The target is a PIN domain-containing protein from unclassified Candidatus Micrarchaeota.

Target sequence: MMALQRGGSVRLVVDANVFISAFLKDGMSRRIILDRRLELYAPEFLLQEYTKYSAELFVRSGLPREKALRLAVLLLSRIHFVTEGELIPYKEAAKHLTTDSKDEAYVACALAVGSDLWSRDRHLRQPRLRCWATEELAEKLFGNG

Starting binder sequence: SDKEENKFVAELFRILRKMDKKLPKDPKAVKEAAKAAKELAEKAKGPQADFLKSFFEYLAKNPEKFSNKSLAEFFEDDPEYKDLLD

Computed backbone of the complex, before any changes:
Amino acid sequence: MMALQRGGSVRLVVDANVFISAFLKDGMSRRIILDRRLELYAPEFLLQEYTKYSAELFVRSGLPREKALRLAVLLLSRIHFVTEGELIPYKEAAKHLTTDSKDEAYVACALAVGSDLWSRDRHLRQPRLRCWATEELAEKLFGNG
Amino acid sequence: SDKEENKFVAELFRILRKMDKKLPKDPKAVKEAAKAAKELAEKAKGPQADFLKSFFEYLAKNPEKFSNKSLAEFFEDDPEYKDLLD
Repeated sequence: MMALQRGGSVRLVVDANVFISAFLKDGMSRRIILDRRLELYAPEFLLQEYTKYSAELFVRSGLPREKALRLAVLLLSRIHFVTEGELIPYKEAAKHLTTDSKDEAYVACALAVGSDLWSRDRHLRQPRLRCWATEELAEKLFGNG
Repeated sequence: SDKEENKFVAELFRILRKMDKKLPKDPKAVKEAAKAAKELAEKAKGPQADFLKSFFEYLAKNPEKFSNKSLAEFFEDDPEYKDLLD
């Protein structure tokens, strides 16, 4: 079991686009989410959005409904959801680190947990908060060094 | 509200993540957690809540089937849940 200490495991906040990509395609994002060496986090906002839009997501997946539900459960079970209450102290700092209000929750989550971000959005790259692209994570986890 | 119901769903995932944390799993602990999670799922709404209620009911009756498998392996190998990732 991976430790929750900063030096013991890689902690990452998963953004919405990474989650959606992992759900829609059996590709690298899905493989990384399922890698148990990672400690994955997201704001409750991700769960709220998933719950609200899951019917559209299931249609886009092309999977039978029961298989889509099993896949969603499998992926979501890998993620620690951080409550909105836990994020409140970090919301103002997060506003100063991003210009997109939809990204604020994910940045606040990373600050609250003390983690890096996993996002395909290059606008989140900045000196104070490490942001990993999927290709960078894949090389770290599965590279032949 | 949707926020309150999402807290129930988040709690269900926390229970599931804890159950899937390491192998082997103690069937008695799986059964007890599954019974509690099923009752919590009845308070939640949304498509995943109904699925999780059924899943935890299954685990409460068959806790040993989850003892030596990760959730991913369970969905892949169990006849009712196989082919999830294929």

All the structures and binding outcomes here come from computational prediction, and none has been measured in an experiment.

## Design 1: K7Y/A10N/S70F/A72W

K7Y/A10N/S70F/A72W, within the binding region of the starting binder, is predicted to strongly disfavor binding to the target. In the binder's fifth helix, A72 originally rests against target L74. The much larger tryptophan lies against target R36 and R78 instead, and the whole binder shifts. In the first helix, N10 makes a hydrogen bond to target T51, while Y7, like F70 in a loop, finds no lasting partner.

The move costs the binder its packing of L16 on target S77 and the hydrogen bond from its R17 to target H80. New salt bridges to target R65 apparently do not compensate. Too much bulk at position 72 is a plausible cause, but the four edits cannot be separated. The starting sequence remains the baseline.

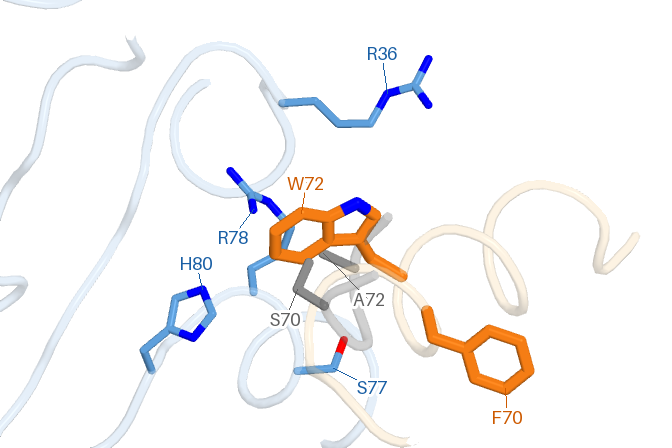
A72W and S70F near target R36, S77, R78 and H80, with the old binder laid onto the new pose; old side chains are gray, new ones orange and target residues blue. Each close-up shows one of several predicted models, with close polar atoms joined by dashes; the discussion ignores those that don't recur across predictions.

## Design 2: V9L/A10L/R17Q/Q48H

Relative to the baseline, V9L/A10L/R17Q/Q48H seems to favor complex formation in the model. In the binder's first helix, A10 only grazes the target, whereas leucine reaches far enough to pack against target E44, F81 and T83. L9 actually touches target L47 less than valine does. Q17 gives up the arginine's hydrogen bonds to target I79 and H80, and in this model lies against S77 and H80.

In the binder's third helix, H48 trades glutamine's hydrogen bond to target T51 for one to Y50, and its ring packs on both Y50 and L69. Binder R14 also picks up a salt bridge with target E86. Fuller packing at positions 10 and 48 may explain the gain, though no edit is tested alone. All four are carried into the new baseline.

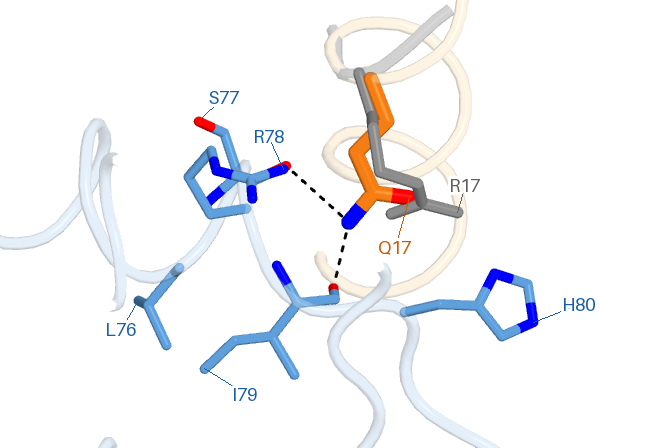
R17Q beside target L76, S77, R78, I79 and H80.

## Design 3: D20G

D20G is a predicted loss for binding. At the end of the binder's first helix, D20 holds target R36 through both a salt bridge and a backbone hydrogen bond. Glycine keeps neither, and the neighboring binder K21 loses its backbone bond to R36 as well. The likely lesson is that the acid secures this edge of the interface, although glycine's flexibility could also loosen the helix end. D20 stays.

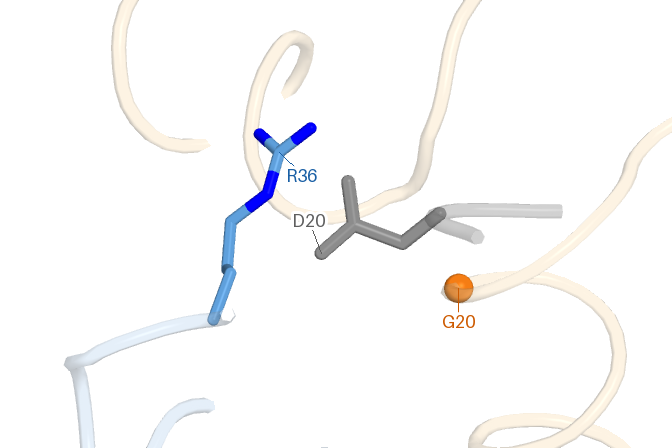
D20G and target R36.

## Design 4: L23A/L52S/L71F/L85R

Where L23A/L52S/L71F/L85R is made, the binder's predicted affinity slips. Binder L71, in the fifth helix, packs against target L74, but phenylalanine only brushes L74 and S77. Near the binder's C terminus, L85 lies along target R70. Arginine there loses that contact and just reaches K67, placing a positive charge by an already positive patch.

In the third helix, S52 gives up leucine's light touch on target V73, while loop position 23 has no stable contact either way. Removing four leucines together may weaken both the interface and the binder's own core. The baseline is unchanged.

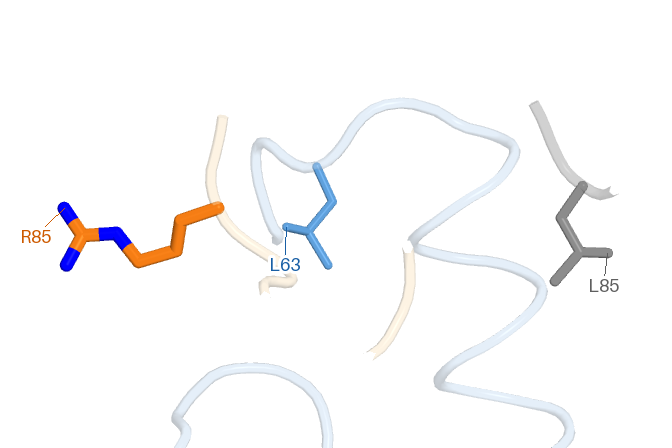
L85R near target L63, with the old binder laid onto the new pose.

## Design 5: L52I

With L52I, the binder is expected to bind just as tightly. Leucine and isoleucine both make only glancing contact with target V73 from the third helix, so this swap between similar hydrophobic residues changes little locally. The backbone bond from binder K21 to target R36 disappears without evident cost. The baseline keeps L52.

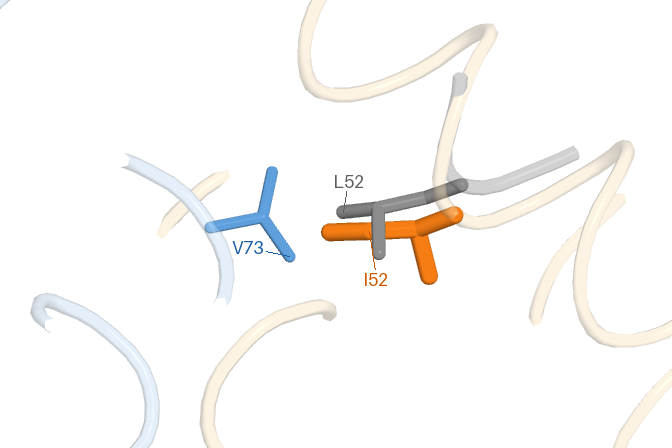
L52I next to target V73.

## Design 6: N6W

For predicted binding, N6W is inconsequential. Early in the binder's first helix, N6 makes a hydrogen bond to target T51. Tryptophan replaces it with packing across target E44, Q48 and T51, while binder L10 exchanges contact with T83 for contact with L47. The site evidently has room for a large ring, but the added packing may only offset what is lost. The edit is not kept.

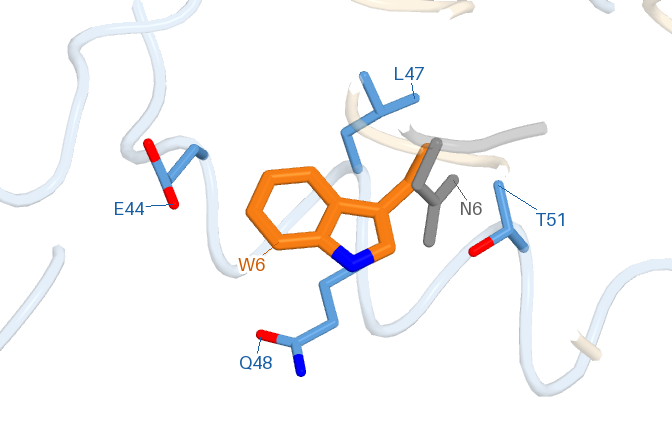
N6W with target E44, L47, Q48 and T51.

## Design 7: L9K/L10F/L16R/S70E

L9K/L10F/L16R/S70E, on the binder's target-facing side, is predicted to strongly disfavor binding. The variant has no reliable docked position, so only the old contacts can guide an explanation. Binder L9 sits lightly by target L47 and T51, L10 packs on E44, F81 and T83, L16 packs on S77, and S70 skims R36.

The edits put two long, positive side chains on the hydrophobic face of the first helix, enlarge the residue at position 10 and add an acid to a loop. The charges on the helix are reasonable suspects, but the cause is unresolved. None of the edits is carried forward.

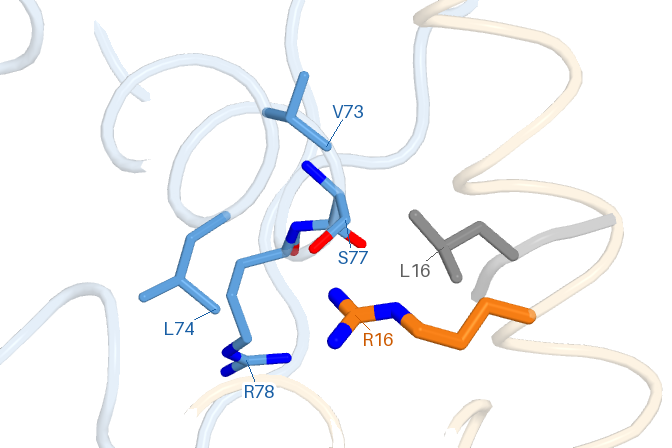
L16R near target V73, L74, S77 and R78, with the variant laid onto the baseline's pose.

## Design 8: H48P

Relative to the baseline, H48P seems to strongly disfavor the modelled complex. Binder H48 hydrogen-bonds to target Y50 and packs on Y50 and L69. Proline still touches Y50, along with T51, but loses the hydrogen bond and the reach to L69. The binder shifts, and its F13 leaves target V73.

Proline also restricts the backbone, and here it directly follows binder P47 at the start of the third helix. Both the missing polar group and a distorted helix start could contribute. H48 stays.

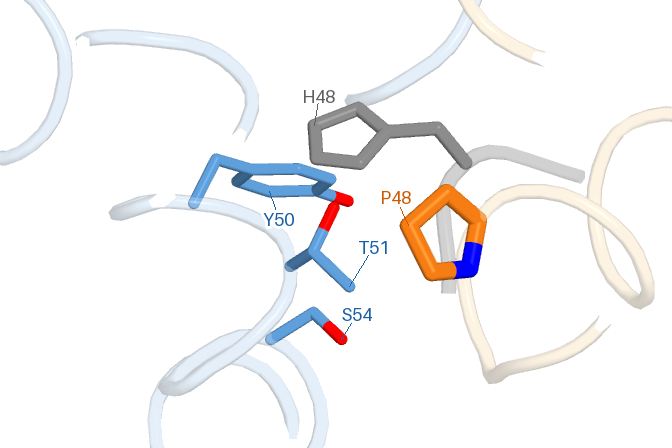
H48P beside target Y50, T51 and S54, with the old binder laid onto the new pose.

## Design 9: L16E

L16E is a large predicted loss for binding. Glutamate packs against target S77 from the first helix just as leucine does, so the local contacts alone do not explain the drop. A probable reason is that burying a carboxylate strips away its water without supplying a salt bridge in return. Leucine may also help hold the binder's helices together. The baseline retains L16.

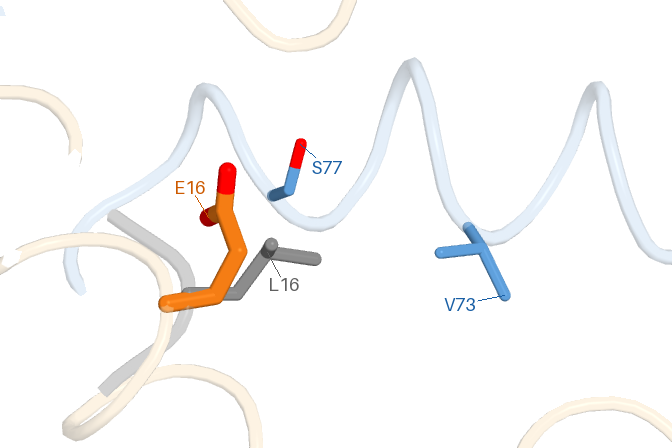
L16E near target V73 and S77.

## Design 10: F13D

Where F13D is made, computed affinity falls sharply. From the middle of the binder's first helix, F13 spreads its ring over target V73, L76 and S77. Aspartate loses all of these and touches only target F81. A short, charged side chain cannot cover this largely hydrophobic surface and is costly to bury, which suggests that F13 is a central anchor. It stays in the baseline.

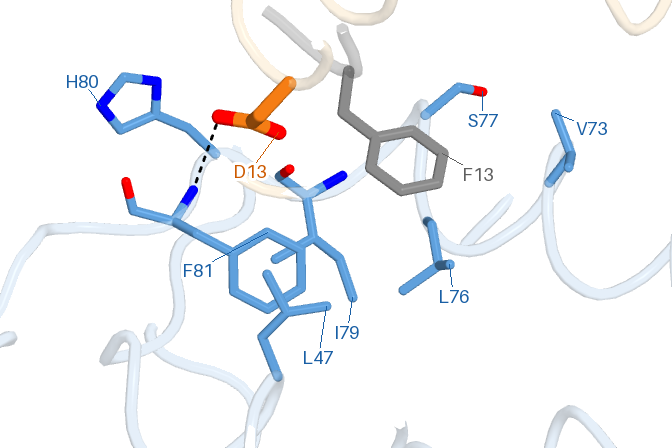
F13D among target L47, V73, L76, S77, I79, H80 and F81.

## Design 11: N6V

With N6V, the binder is expected to bind more tightly. Valine gives up asparagine's hydrogen bond to target T51 and packs against E44, L47, Q48 and T51. Binder L10, one helical turn along, also gains contact with target L47.

Unlike the tryptophan tried earlier, valine itself reaches L47. Covering that hydrophobic side chain may be worth more than a hydrogen bond that has to compete with water. N6V joins the baseline.

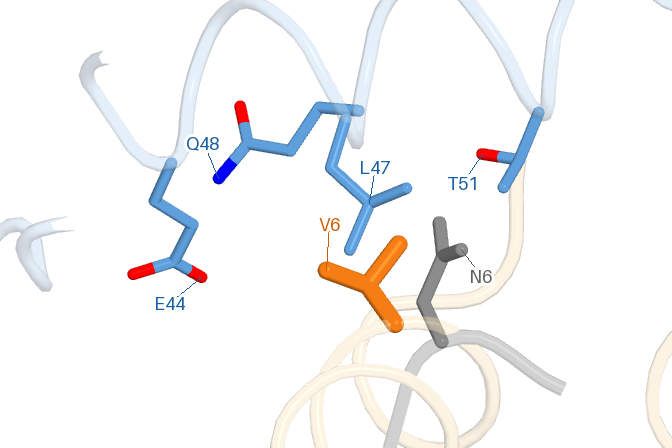
N6V with target E44, L47, Q48 and T51.

## Design 12: L23K

For binding in the model, L23K makes no real difference. Position 23 lies in the loop after the binder's first helix, and neither leucine nor lysine has a persistent contact with the target. The new charge is presumably tolerated because it can stay in water, away from the interface. The baseline keeps L23.

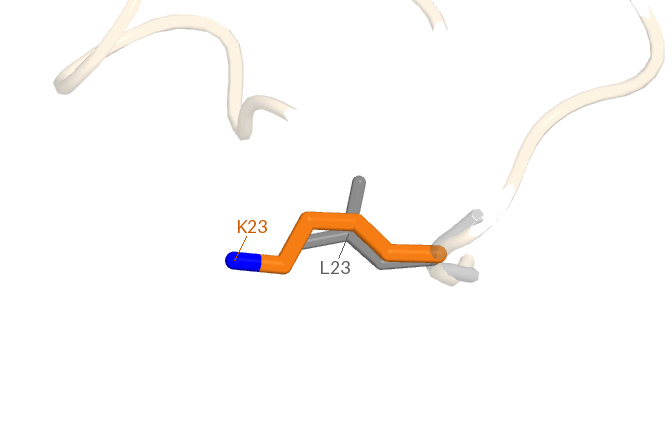
L23K, with no target residue close enough to be drawn.

## Design 13: D2Q

D2Q, at the tip of the binder's first helix, has a neutral influence on predicted binding. Aspartate makes no regular contact, whereas glutamine hydrogen-bonds to target T51 and the backbone of target Q48, and packs on K52. These additions bring no clear benefit, perhaps because exposed bonds at a mobile chain end barely repay the cost of holding it still. The edit is left behind.

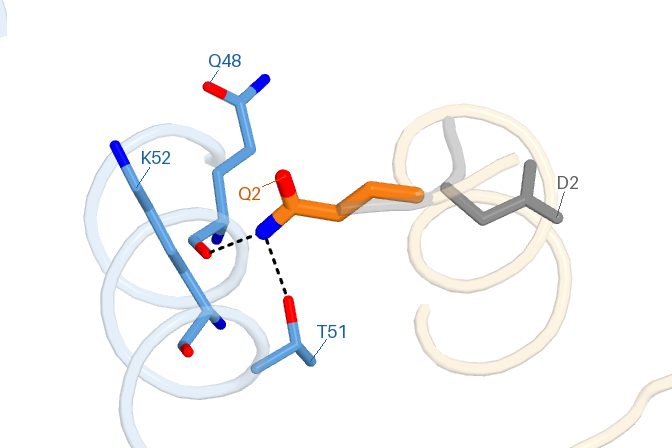
D2Q beside target Q48, T51 and K52.

## Design 14: F55L

Relative to the baseline, F55L seems to favor formation of the predicted complex. Neither side chain at this position in the binder's third helix makes sustained contact with the target, so the contacts do not account for the gain. One possibility is that the smaller leucine lets the binder's helices settle into a better arrangement. F55L is carried into the baseline.

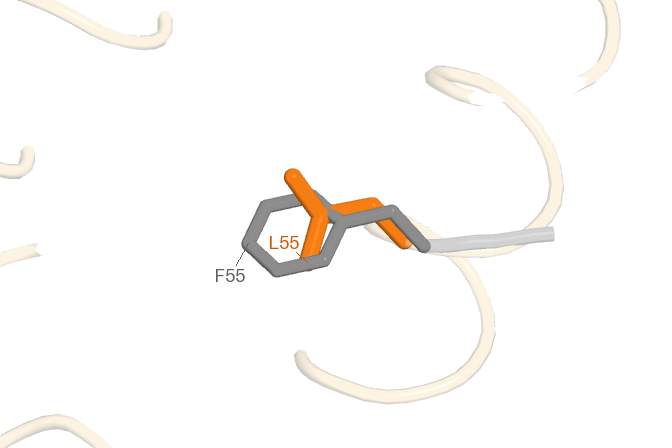
F55L, with no target residue near enough to show.

## Design 15: V6F

V6F is predicted to be binding-neutral. Phenylalanine keeps valine's packing on target E44, L47 and Q48 but lets go of T51. Farther along the helix, binder F13 gains target L47 and F81 while losing S77, and binder Q17 loses its hydrogen bonds to the backbone of target S77 and I79.

Valine and phenylalanine both reach L47 and fare alike, which fits the idea that this contact matters more than side-chain size. V6 stays.

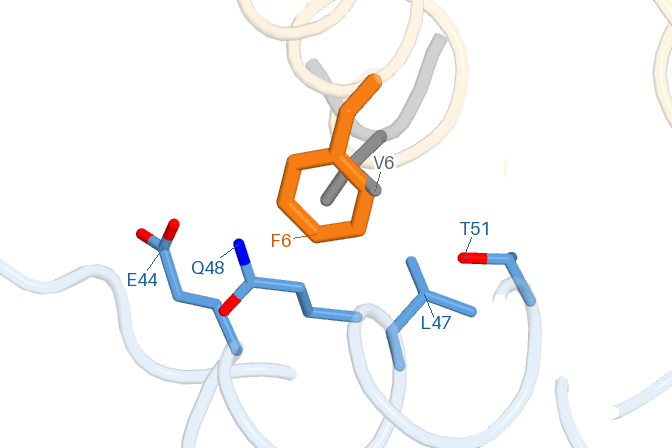
V6F with target E44, L47, Q48 and T51.

## Design 16: L10A/L16V/H48Q/D86Q

Where L10A/L16V/H48Q/D86Q is made, modelled affinity declines. Two of these edits restore starting residues. Binder A10 keeps contact with target F81 but no longer reaches E44 or L47. Binder Q48 still hydrogen-bonds to and packs on target Y50, but replaces histidine's packing on L69 with a bond to its backbone.

Binder V16 continues to touch target S77, while the terminal Q86 loses aspartate's contact with target P64. The salt bridge from binder R14 to target E86 also goes. Thinner packing is a plausible explanation, though no single edit can be blamed, and the baseline stands.

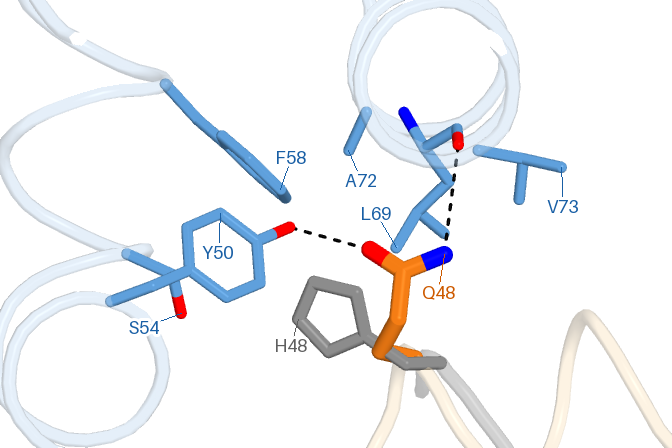
H48Q among target Y50, S54, F58, L69, A72 and V73.

## What the target wants

The best design carries N6V/V9L/A10L/R17Q/Q48H/F55L and is predicted to bind far better than the starting binder.

Final binder sequence: SDKEEVKFLLELFRILQKMDKKLPKDPKAVKEAAKAAKELAEKAKGPHADFLKSLFEYLAKNPEKFSNKSLAEFFEDDPEYKDLLD

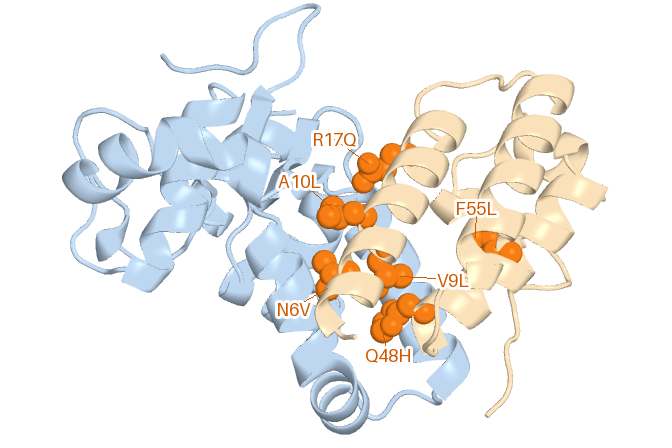
The whole final complex, with the target in pale blue, the binder in pale orange and side chains that differ from the start as orange spheres.

The predictions favor a hydrophobic stripe along the binder's first helix. Position 6 does best with valine or phenylalanine reaching target L47, F13 covers target V73, L76 and S77, and L16 sits against S77. Leucine at position 10 extends the stripe to target F81, although its support comes only from combined edits.

Polar contacts border this stripe. The best supported is the acid at binder position 20 paired with target R36. In the final model, binder R14 also pairs with target E86, and binder Q17 bonds to H80 and the nearby target backbone. On the third helix, position 48 appears to suit a side chain such as histidine that can both bond to target Y50 and pack on L69. Binder F51, L71, A72 and F75 cover the target helix from L69 to L74, though none is tested alone, and leucine is preferred to phenylalanine at position 55, away from the interface.

The predictions argue against acids at binder positions 13 and 16, glycine at 20 and proline at 48. More tentatively, they discourage positive charges on the hydrophobic stripe and bulkier residues at 71 and 72. Extra hydrogen bonds at the binder's N-terminal tip bring no clear predicted gain, so the hydrophobic face and the salt bridge to target R36 are the features to preserve first.